Target, a mobilization protein from Chroococcidiopsis (possibly a single domain): MKIEKQKKNNRVTVRFNDRDYTEVKKKAKKSNTTVAEYIERSALRRELPTPPTINQVLVYQNLGKARELTFTIRNTCKLYGDRTVPTTEIMSLLEAMENHIQAAGMEAYGLGKIRTNIETATKNKEEVA

Starting antibody Fv: VH: EVQLVESGGGLVQPKGSLKLSCAASGFDFSNPLMNWVRQAPGKGLEWVARIYDKDDDGVTYYADSVKDRFTISRDDSQSMLYLQMNNLKTEDTAMYYCVRGNFDYWGQGTSVTVSS VL: DIQMTQSPASLSASVGETVTITCRASGNIYNHLAWFQQKQGKSPQLLVYNADKLADGVPSRFSGSGSGTQYSLKINSLQPEDFGSYYCQHYLYSPLTFGGGTKLEIK

Here is the predicted structure of the unmutated complex.
Amino acid sequence: MKIEKQKKNNRVTVRFNDRDYTEVKKKAKKSNTTVAEYIERSALRRELPTPPTINQVLVYQNLGKARELTFTIRNTCKLYGDRTVPTTEIMSLLEAMENHIQAAGMEAYGLGKIRTNIETATKNKEEVA
Amino acid sequence: EVQLVESGGGLVQPKGSLKLSCAASGFDFSNPLMNWVRQAPGKGLEWVARIYDKDDDGVTYYADSVKDRFTISRDDSQSMLYLQMNNLKTEDTAMYYCVRGNFDYWGQGTSVTVSS
Amino acid sequence: DIQMTQSPASLSASVGETVTITCRASGNIYNHLAWFQQKQGKSPQLLVYNADKLADGVPSRFSGSGSGTQYSLKINSLQPEDFGSYYCQHYLYSPLTFGGGTKLEIK
């Protein structure tokens, strides 16, 4: 089996103020690395907080749908007034609402379906814009 | 007899504004939610906006194509539904229908043409 | 958002034939589907709600069926007054999207 080192063909320049640079140098020395190597390893190992994640977007969307379903239930009940409420229709709306609440809960705990970053980012930009 | 009569349509230039009205009679207007639906000439139906009654705090919903440009409102004391249309575009050209509830009764429509 | 895909876009049939129009939702709409008929120059009229319930005054030759994401409108023994355009729509929650429509022409 042949093992090759990956070439580092991409250069990025970053700037630090004096205080922050002193801290980065101290951390690199503690780790027995160069500043450049410390920055590279830290960036690859650490994930930064992102703008609202797809999970957070899906939580808001699912809760919004559940909220609108409460309006649909109320309006269905008003349609029948003093007559017998349509049990099957109301139970289907409650099922829809439960499914959206459950989906919101799953996304909040990070148990939702895995999605590609490209597809997710495109949908988020279109919906937000 | 239930009646929904739309008015206020007409010819308007792009980026212009127009306010549509719908006069309702023959039912308790304060109860049902109301909608606007449009139909471009020779095209299909497109839902535009919905407004719930006061029991649901008069919450409003819009199609993405009109969001932030159109405003649906209602005056229950006068049994009137409104659609304020701002920043109009040629693709807003359509017959606009006032529609009750879950689409059980439709008005005759009012025509809006957005043209240079 | 839930999209409605309706087929066919146009349909030609003779009086007395039975025709079926289909509608597919991009997500479960829990039978919150309506069918509308629009005659040329007129406003749409509700035919079916809750997937299979006939609106008042609609002839029994019309019937709706389906569940989940797939729904159909069937017209038995087609009559001359049945030609026009037909639309499906979900009304579960906003946006309340319509199908693209089916133009039914009588041969």

The site is mostly helical. It combines charged residues (Glu68, Arg74, Lys78, Glu89) and polar ones (Thr72, Asn75, Asn99) with the hydrophobic Leu69, Phe71, Leu79 and Leu93. Numbering runs sequentially along each chain, and residues not marked heavy-chain or light-chain belong to the target.

All structures and binding changes here are computed, and none is confirmed by measurement. Each candidate is built from and compared with the incumbent, the best design so far.

## Candidate 1

How do heavy-chain Tyr52 to Arg, light-chain Tyr30 to Lys and light-chain Ser94 to Asn alter the interaction? It is predicted to be greatly diminished.

In the incumbent, heavy-chain Tyr52 lies against Phe71 and joins light-chain Ser94 in hydrogen bonding to Glu68. Light-chain Tyr30 rests on Glu95 and Ala96 and hydrogen bonds to Asn99. The candidate has no reliable pose, so its contacts are unknown.

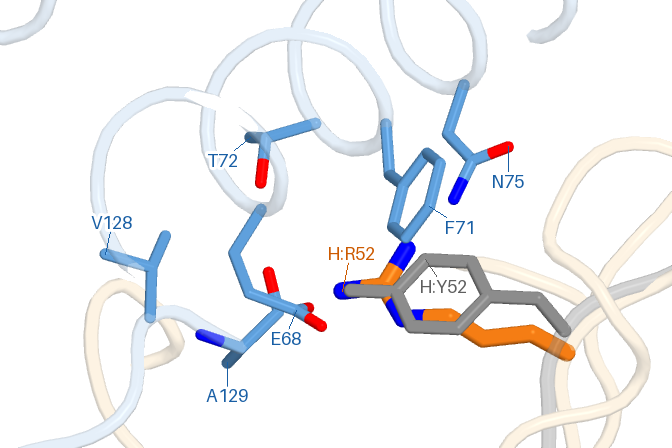
Heavy-chain Tyr52 to Arg near Glu68, Phe71 and Asn75, with the old side chain gray, the new one orange and the target blue. Here and below, any dashes link polar atoms that lie close in one sampled model; the text counts only contacts that most of the models share.

## Candidate 2

After heavy-chain Tyr52 to Leu, light-chain Tyr30 to Lys and light-chain Tyr93 to Trp, does the antibody bind more or less avidly? Far less avidly, the prediction suggests.

Light-chain Tyr93 ordinarily touches Lys65, Glu68 and Leu69 and hydrogen bonds to His100. Each swap removes a hydrogen-bonding hydroxyl, but without a trustworthy pose none can be singled out.

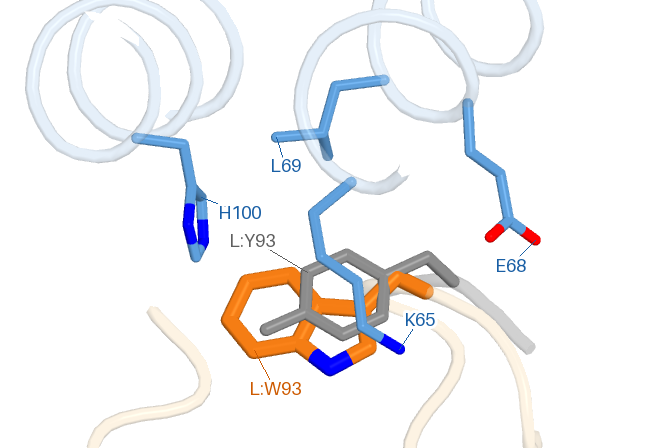
Light-chain Tyr93 to Trp beside Lys65, Glu68, Leu69 and His100.

## Candidate 3

What do heavy-chain Tyr52 to Ile, heavy-chain Asp56 to Tyr and light-chain Tyr30 to Pro do to affinity? They sharply reduce predicted affinity.

Heavy-chain Asp56, in CDR-H2, sits against Phe71, forms a salt bridge with Arg74 and hydrogen bonds to Asn75. Tyrosine cannot supply that charge, which may contribute, though the candidate's placement is uncertain.

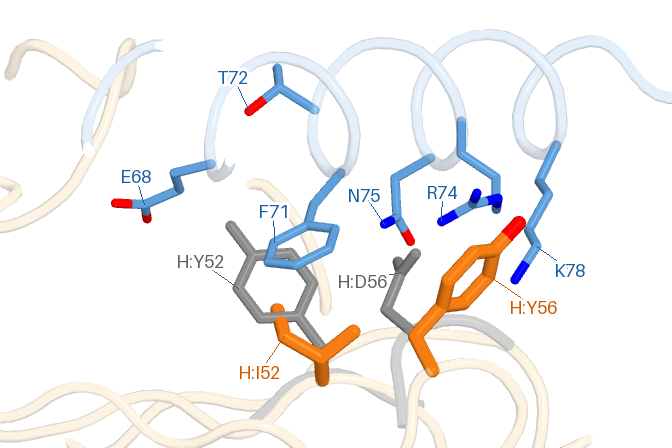
Heavy-chain Asp56 to Tyr and Tyr52 to Ile, overlaid on the earlier pose near Glu68, Phe71, Arg74 and Asn75.

## Candidate 4

What is the binding outcome of heavy-chain Asp56 to Glu with light-chain Tyr30 to Glu? A large computed reduction.

The heavy-chain swap keeps the charge but lengthens the side chain. The light-chain swap trades a ring for an acid where Glu95 could repel it. No dependable pose emerges to test either explanation.

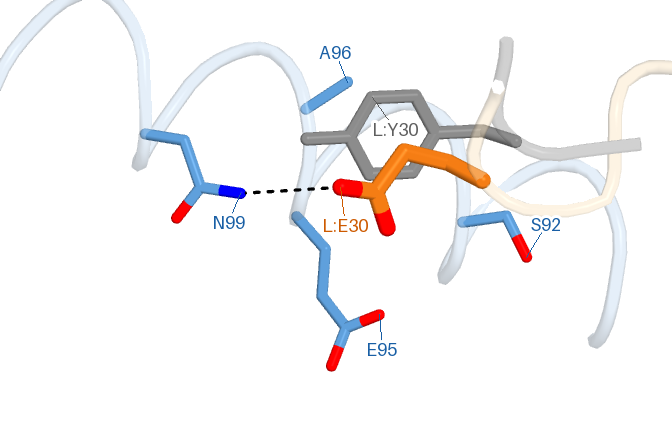
Light-chain Tyr30 to Glu beside Ser92, Glu95, Ala96 and Asn99.

## Candidate 5

How does the interaction respond to heavy-chain Asn102 to Tyr, light-chain His32 to Met and light-chain Tyr93 to Ile? It is predicted to strengthen, and this candidate becomes the incumbent.

Heavy-chain Tyr102, in CDR-H3, reaches Asn75, where the asparagine had no lasting contact. Light-chain Met32 keeps the contact with Leu93, a natural partner for a nonpolar side chain. Light-chain Ile93 gives up His100 but retains Lys65, Glu68 and Leu69.

Glu89 gains a hydrogen bond from light-chain Asn50 and a salt bridge from light-chain Lys53, while heavy-chain Tyr52 loses its bond to Glu68. Better packing may underlie the gain, but no swap is isolated.

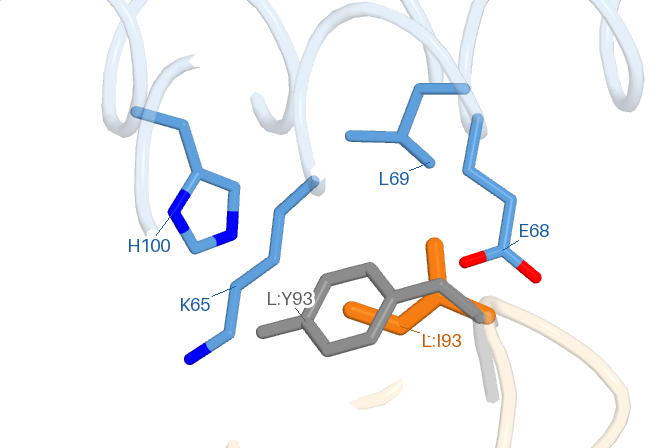
Light-chain Tyr93 to Ile beside Lys65, Glu68, Leu69 and His100.

## Candidate 6

Is binding tighter or looser after heavy-chain Tyr52 to Gln, heavy-chain Asp56 to Trp and light-chain Asn50 to Arg? Much looser, as modelled.

Both new heavy-chain residues touch Phe71, and the glutamine hydrogen bonds to Asn75, but the tryptophan loses the aspartate's bonds to Arg74 and Asn75. Light-chain Arg50 pairs with Glu89 as light-chain Lys53 lets go, so that salt bridge seems merely to change hands.

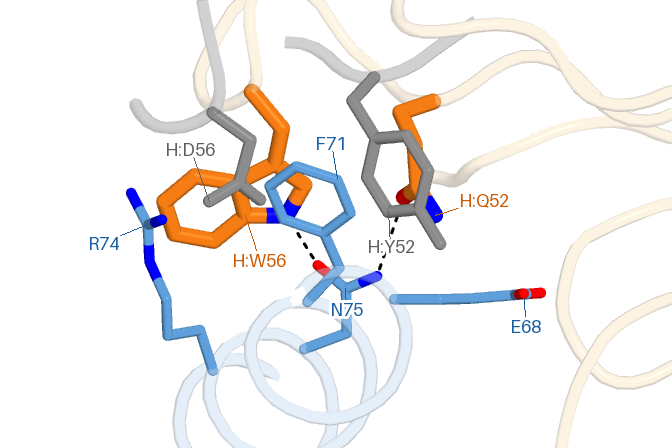
Heavy-chain Asp56 to Trp and Tyr52 to Gln near Glu68, Phe71, Arg74 and Asn75.

## Candidate 7

What happens to affinity with heavy-chain Tyr102 to Asp and light-chain Ile93 to Gly? It is expected to fall steeply.

The aspartate touches Leu79 instead of Asn75, putting a charge against a greasy residue. The glycine abandons Lys65 and Leu69 and only grazes Glu68. The antibody shifts and loses its bonds to Glu89, plausibly because both swaps remove supporting bulk.

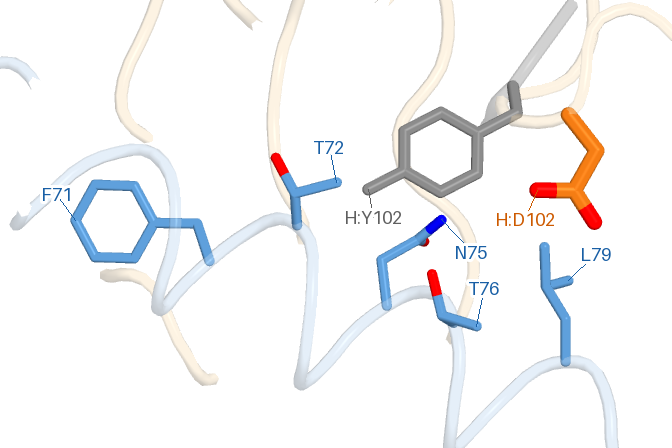
Heavy-chain Tyr102 to Asp near Asn75, Thr76 and Leu79.

## Candidate 8

What comes of heavy-chain Tyr52 to Ile, light-chain Met32 to Ala and light-chain Ser94 to Asp? A large drop in predicted binding.

No credible pose is found. Chemically, the swaps take a ring from Phe71, shorten the side chain against Leu93, and put an acid where serine hydrogen bonded to the acidic Glu68. Any could be costly.

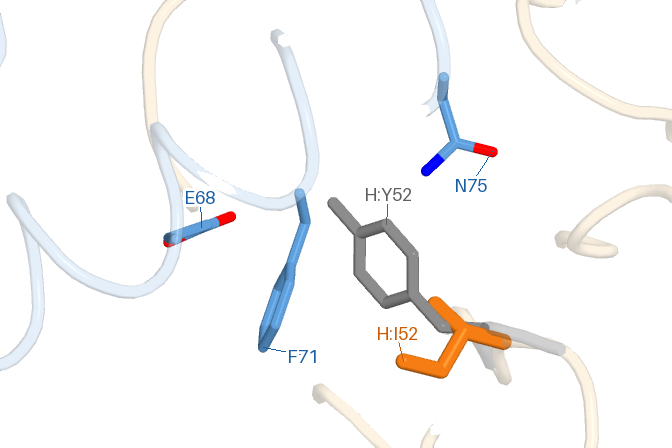
Heavy-chain Tyr52 to Ile, overlaid on the earlier pose near Glu68, Phe71 and Asn75.

## Candidate 9

How do heavy-chain Asp56 to Arg and Tyr102 to Phe alter the interaction? The computed interaction is greatly diminished.

The phenylalanine still touches Asn75. The arginine makes a backbone hydrogen bond with Arg67, but brings a positive charge close to Arg74, the aspartate's former partner. Heavy-chain Asp53 also loses its salt bridge to Lys78. Repulsion probably contributes, and a new pairing of heavy-chain Asp57 with Arg67 does not compensate.

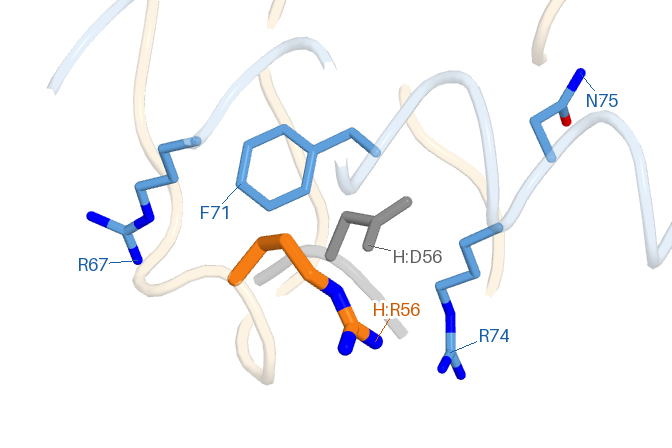
Heavy-chain Asp56 to Arg among Arg67, Phe71, Arg74 and Asn75.

## Candidate 10

After light-chain Tyr49 to Leu and Tyr91 to Thr, does the antibody bind more or less avidly? More avidly, by prediction, making this the new incumbent.

At framework position 49 of the light chain, leucine meets Leu79, where tyrosine had no persistent contact. This hydrophobic pairing may help. Light-chain position 91 only brushes Thr72 before and after, so the contacts leave its role unexplained.

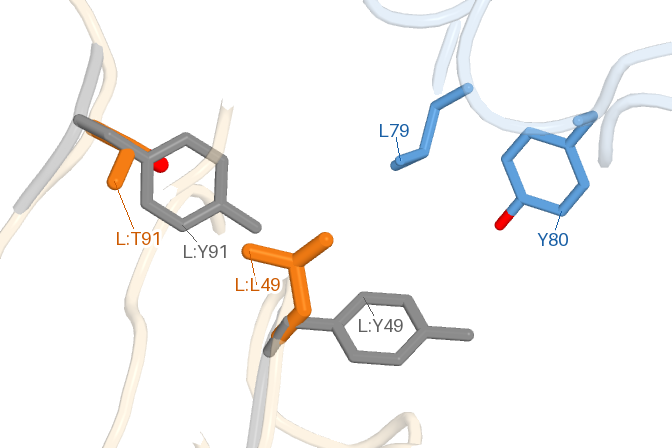
Light-chain Tyr49 to Leu and Tyr91 to Thr, with Leu79 and Tyr80.

## Candidate 11

What do heavy-chain Leu33 to Ala, heavy-chain Gly58 to Tyr and light-chain Leu49 to Tyr do to affinity? They raise predicted affinity, and all are carried into the new incumbent.

The restored light-chain Tyr49 now lies against Leu79 and hydrogen bonds to Arg83, so its earlier lack of contact seems to have depended on its surroundings. Heavy-chain Ala33 largely withdraws from Asn75, and heavy-chain Tyr58, like the glycine, makes no stable target contact.

Heavy-chain Tyr52 regains its bond to Glu68 and heavy-chain Asp57 pairs with Arg67, though heavy-chain Tyr61 leaves Phe71. The swaps may help CDR-H2 settle, but their shares cannot be separated.

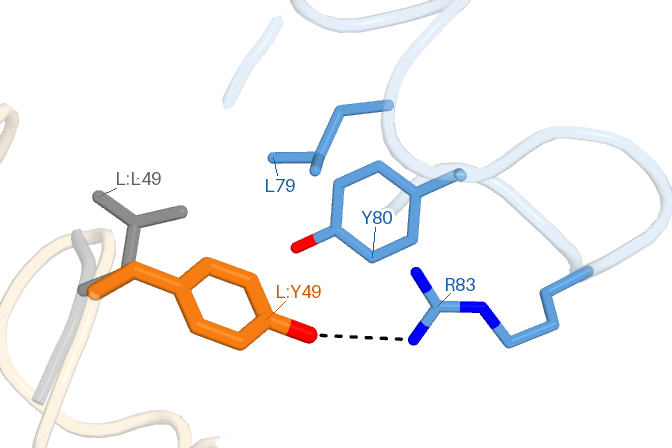
Light-chain Leu49 to Tyr beside Leu79, Tyr80 and Arg83.

## Candidate 12

What is the binding outcome of heavy-chain Asp56 to Thr, light-chain Tyr49 to Leu and light-chain Leu92 to Phe? A large predicted reduction.

The threonine keeps only Phe71, and the leucine holds neither Leu79 nor Arg83. Light-chain Phe92 keeps Leu69 and reaches Ala96, but the backbone hydrogen bond to Thr72 is gone. The pose moves, and the new contacts apparently fail to offset the lost ones.

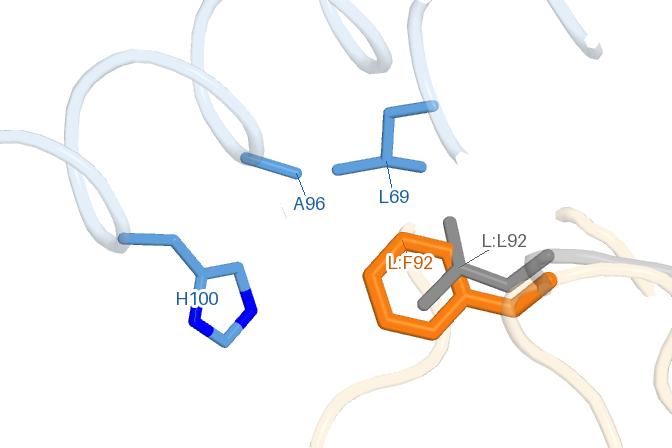
Light-chain Leu92 to Phe near Leu69, Ala96 and His100, with the old binder overlaid on the new pose.

## Candidate 13

How does the interaction respond to heavy-chain Asp53 to Glu and Asp55 to Tyr? It is predicted to weaken greatly.

Both aspartates formed salt bridges with Lys78. The glutamate bridges to Lys78 and Arg74, while the uncharged tyrosine leans on Arg74. Heavy-chain Asp56 loses its packing against Arg74 and its bond to Asn75, suggesting that larger neighbors crowd it.

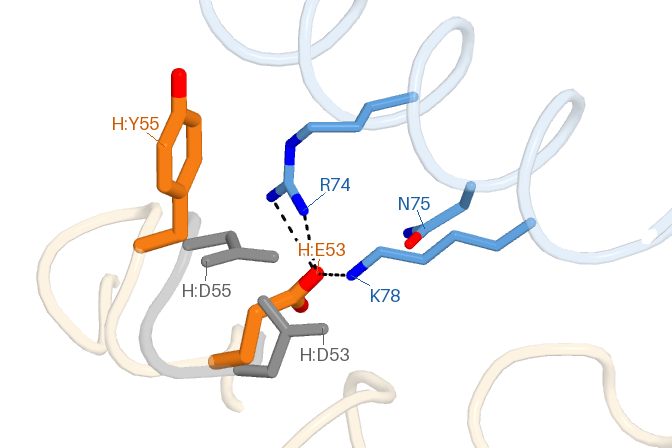
Heavy-chain Asp53 to Glu and Asp55 to Tyr near Arg74, Asn75 and Lys78.

## Candidate 14

Is binding tighter or looser after heavy-chain Asp56 to Ser, heavy-chain Tyr102 to Phe and light-chain Lys53 to Arg? Looser, as modelled.

The serine replaces the Arg74 salt bridge with a hydrogen bond and loses Asn75. The phenylalanine keeps Asn75 and Leu79 but exchanges Lys78 for Thr76. The arginine retains Glu89 and adds Pro86 and Thr88, while light-chain Tyr49 slips off Leu79. The missing negative charge may be part of the cost.

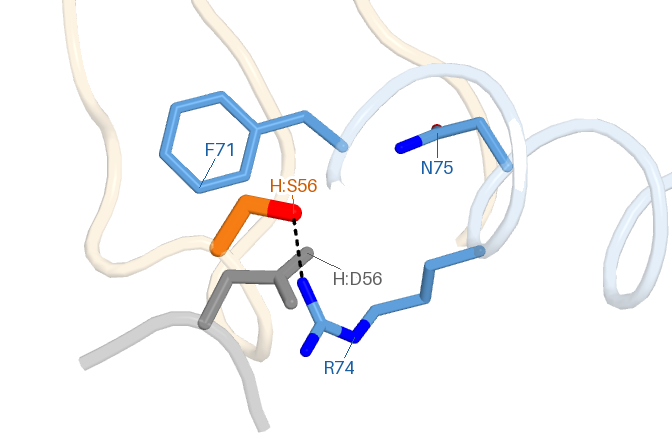
Heavy-chain Asp56 to Ser beside Phe71, Arg74 and Asn75.

## Candidate 15

What happens to affinity with heavy-chain Asp55 to Glu, heavy-chain Tyr102 to Met and light-chain Lys53 to Arg? It is expected to fall.

The glutamate adds Arg74 to its Lys78 pairing, and the arginine adds Tyr80 and Pro86 while keeping Glu89. The methionine holds Asn75 and Leu79 but misses Lys78. With so much gained, the contacts do not readily explain the decline.

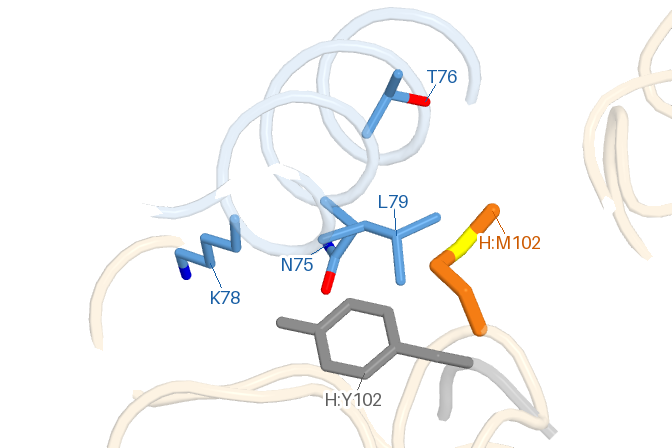
Heavy-chain Tyr102 to Met near Asn75, Thr76, Lys78 and Leu79.

## Candidate 16

What comes of heavy-chain Tyr102 to Phe, light-chain Asn50 to Asp and light-chain Ser94 to Gly? A large drop in computed binding.

The phenylalanine loses Lys78. The aspartate replaces a hydrogen bond to Glu89 with a likely repulsion, and light-chain Lys53 loses its salt bridge there. The glycine holds Glu68 through the backbone alone, and heavy-chain Tyr52 releases it. Both target glutamates thus look less well supported.

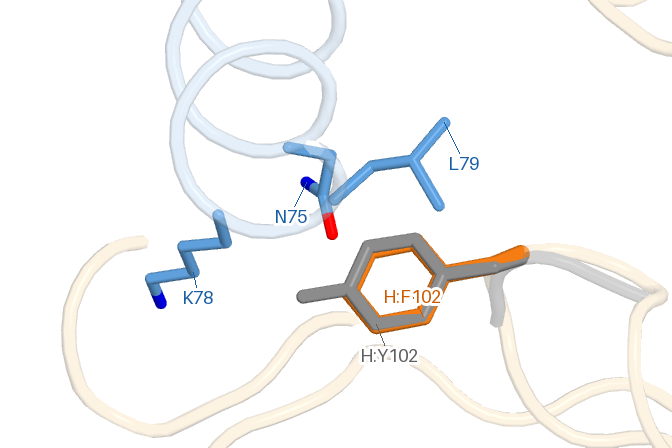
Heavy-chain Tyr102 to Phe beside Asn75, Lys78 and Leu79.

## Candidate 17

How do heavy-chain Asp56 to Phe, light-chain Ile93 to Ala and light-chain Ser94 to Gln alter the interaction? It is predicted to be greatly diminished.

The phenylalanine touches Phe71 and Arg74 without the aspartate's polar bonds. The alanine falls short of Lys65 and Leu69. The glutamine keeps the backbone bond to Glu68 but not the serine's side-chain bond. These losses probably add up.

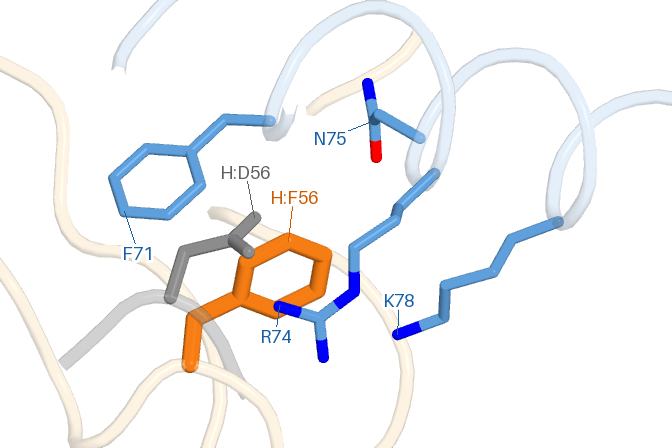
Heavy-chain Asp56 to Phe near Phe71, Arg74, Asn75 and Lys78.

## What the target wants

The best design is candidate 11: VH: EVQLVESGGGLVQPKGSLKLSCAASGFDFSNPAMNWVRQAPGKGLEWVARIYDKDDDYVTYYADSVKDRFTISRDDSQSMLYLQMNNLKTEDTAMYYCVRGYFDYWGQGTSVTVSS VL: DIQMTQSPASLSASVGETVTITCRASGNIYNMLAWFQQKQGKSPQLLVYNADKLADGVPSRFSGSGSGTQYSLKINSLQPEDFGSYYCQHTLISPLTFGGGTKLEIK

It is predicted to bind far better than the start, with a confidently modelled interface. It carries heavy-chain Leu33 to Ala, Gly58 to Tyr and Asn102 to Tyr, plus light-chain His32 to Met, Tyr91 to Thr and Tyr93 to Ile.

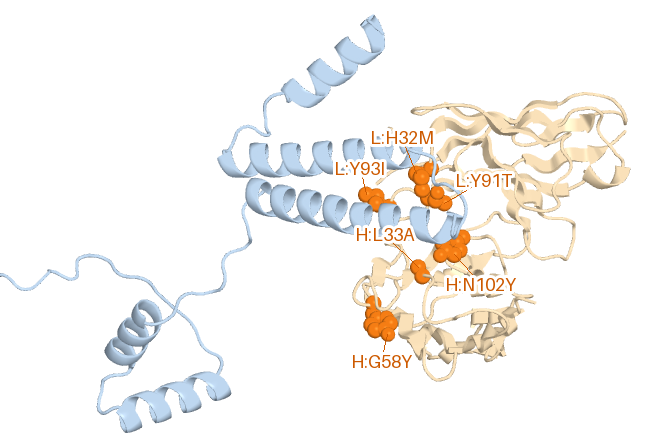
The final complex, with the target pale blue, the binder pale orange and the side chains that differ from the start as orange spheres.

Because swaps come in groups, preferences at single positions are inferences. On the heavy chain, the predictions favor short acids at 53, 55, 56 and 57, facing Lys78, Arg74 and Arg67. Every candidate that replaces heavy-chain Asp56 fares worse. They also favor heavy-chain Tyr52 against Glu68 and Phe71, and heavy-chain Tyr102 across Asn75, Lys78 and Leu79.

On the light chain, they favor nonpolar Met32 against Leu93, with Leu92 and Ile93 against Leu69. Polar support comes from light-chain Ser94 at Glu68, light-chain Asn50 and Lys53 at Glu89, and light-chain Tyr30 and Tyr49, which combine packing with hydrogen bonds to Asn99 and Arg83 respectively.

The predictions argue against like charges beside Arg74, Glu68 or Glu89, larger residues in place of the CDR-H2 aspartates, and trimming the side chain at light-chain position 93 to alanine or glycine.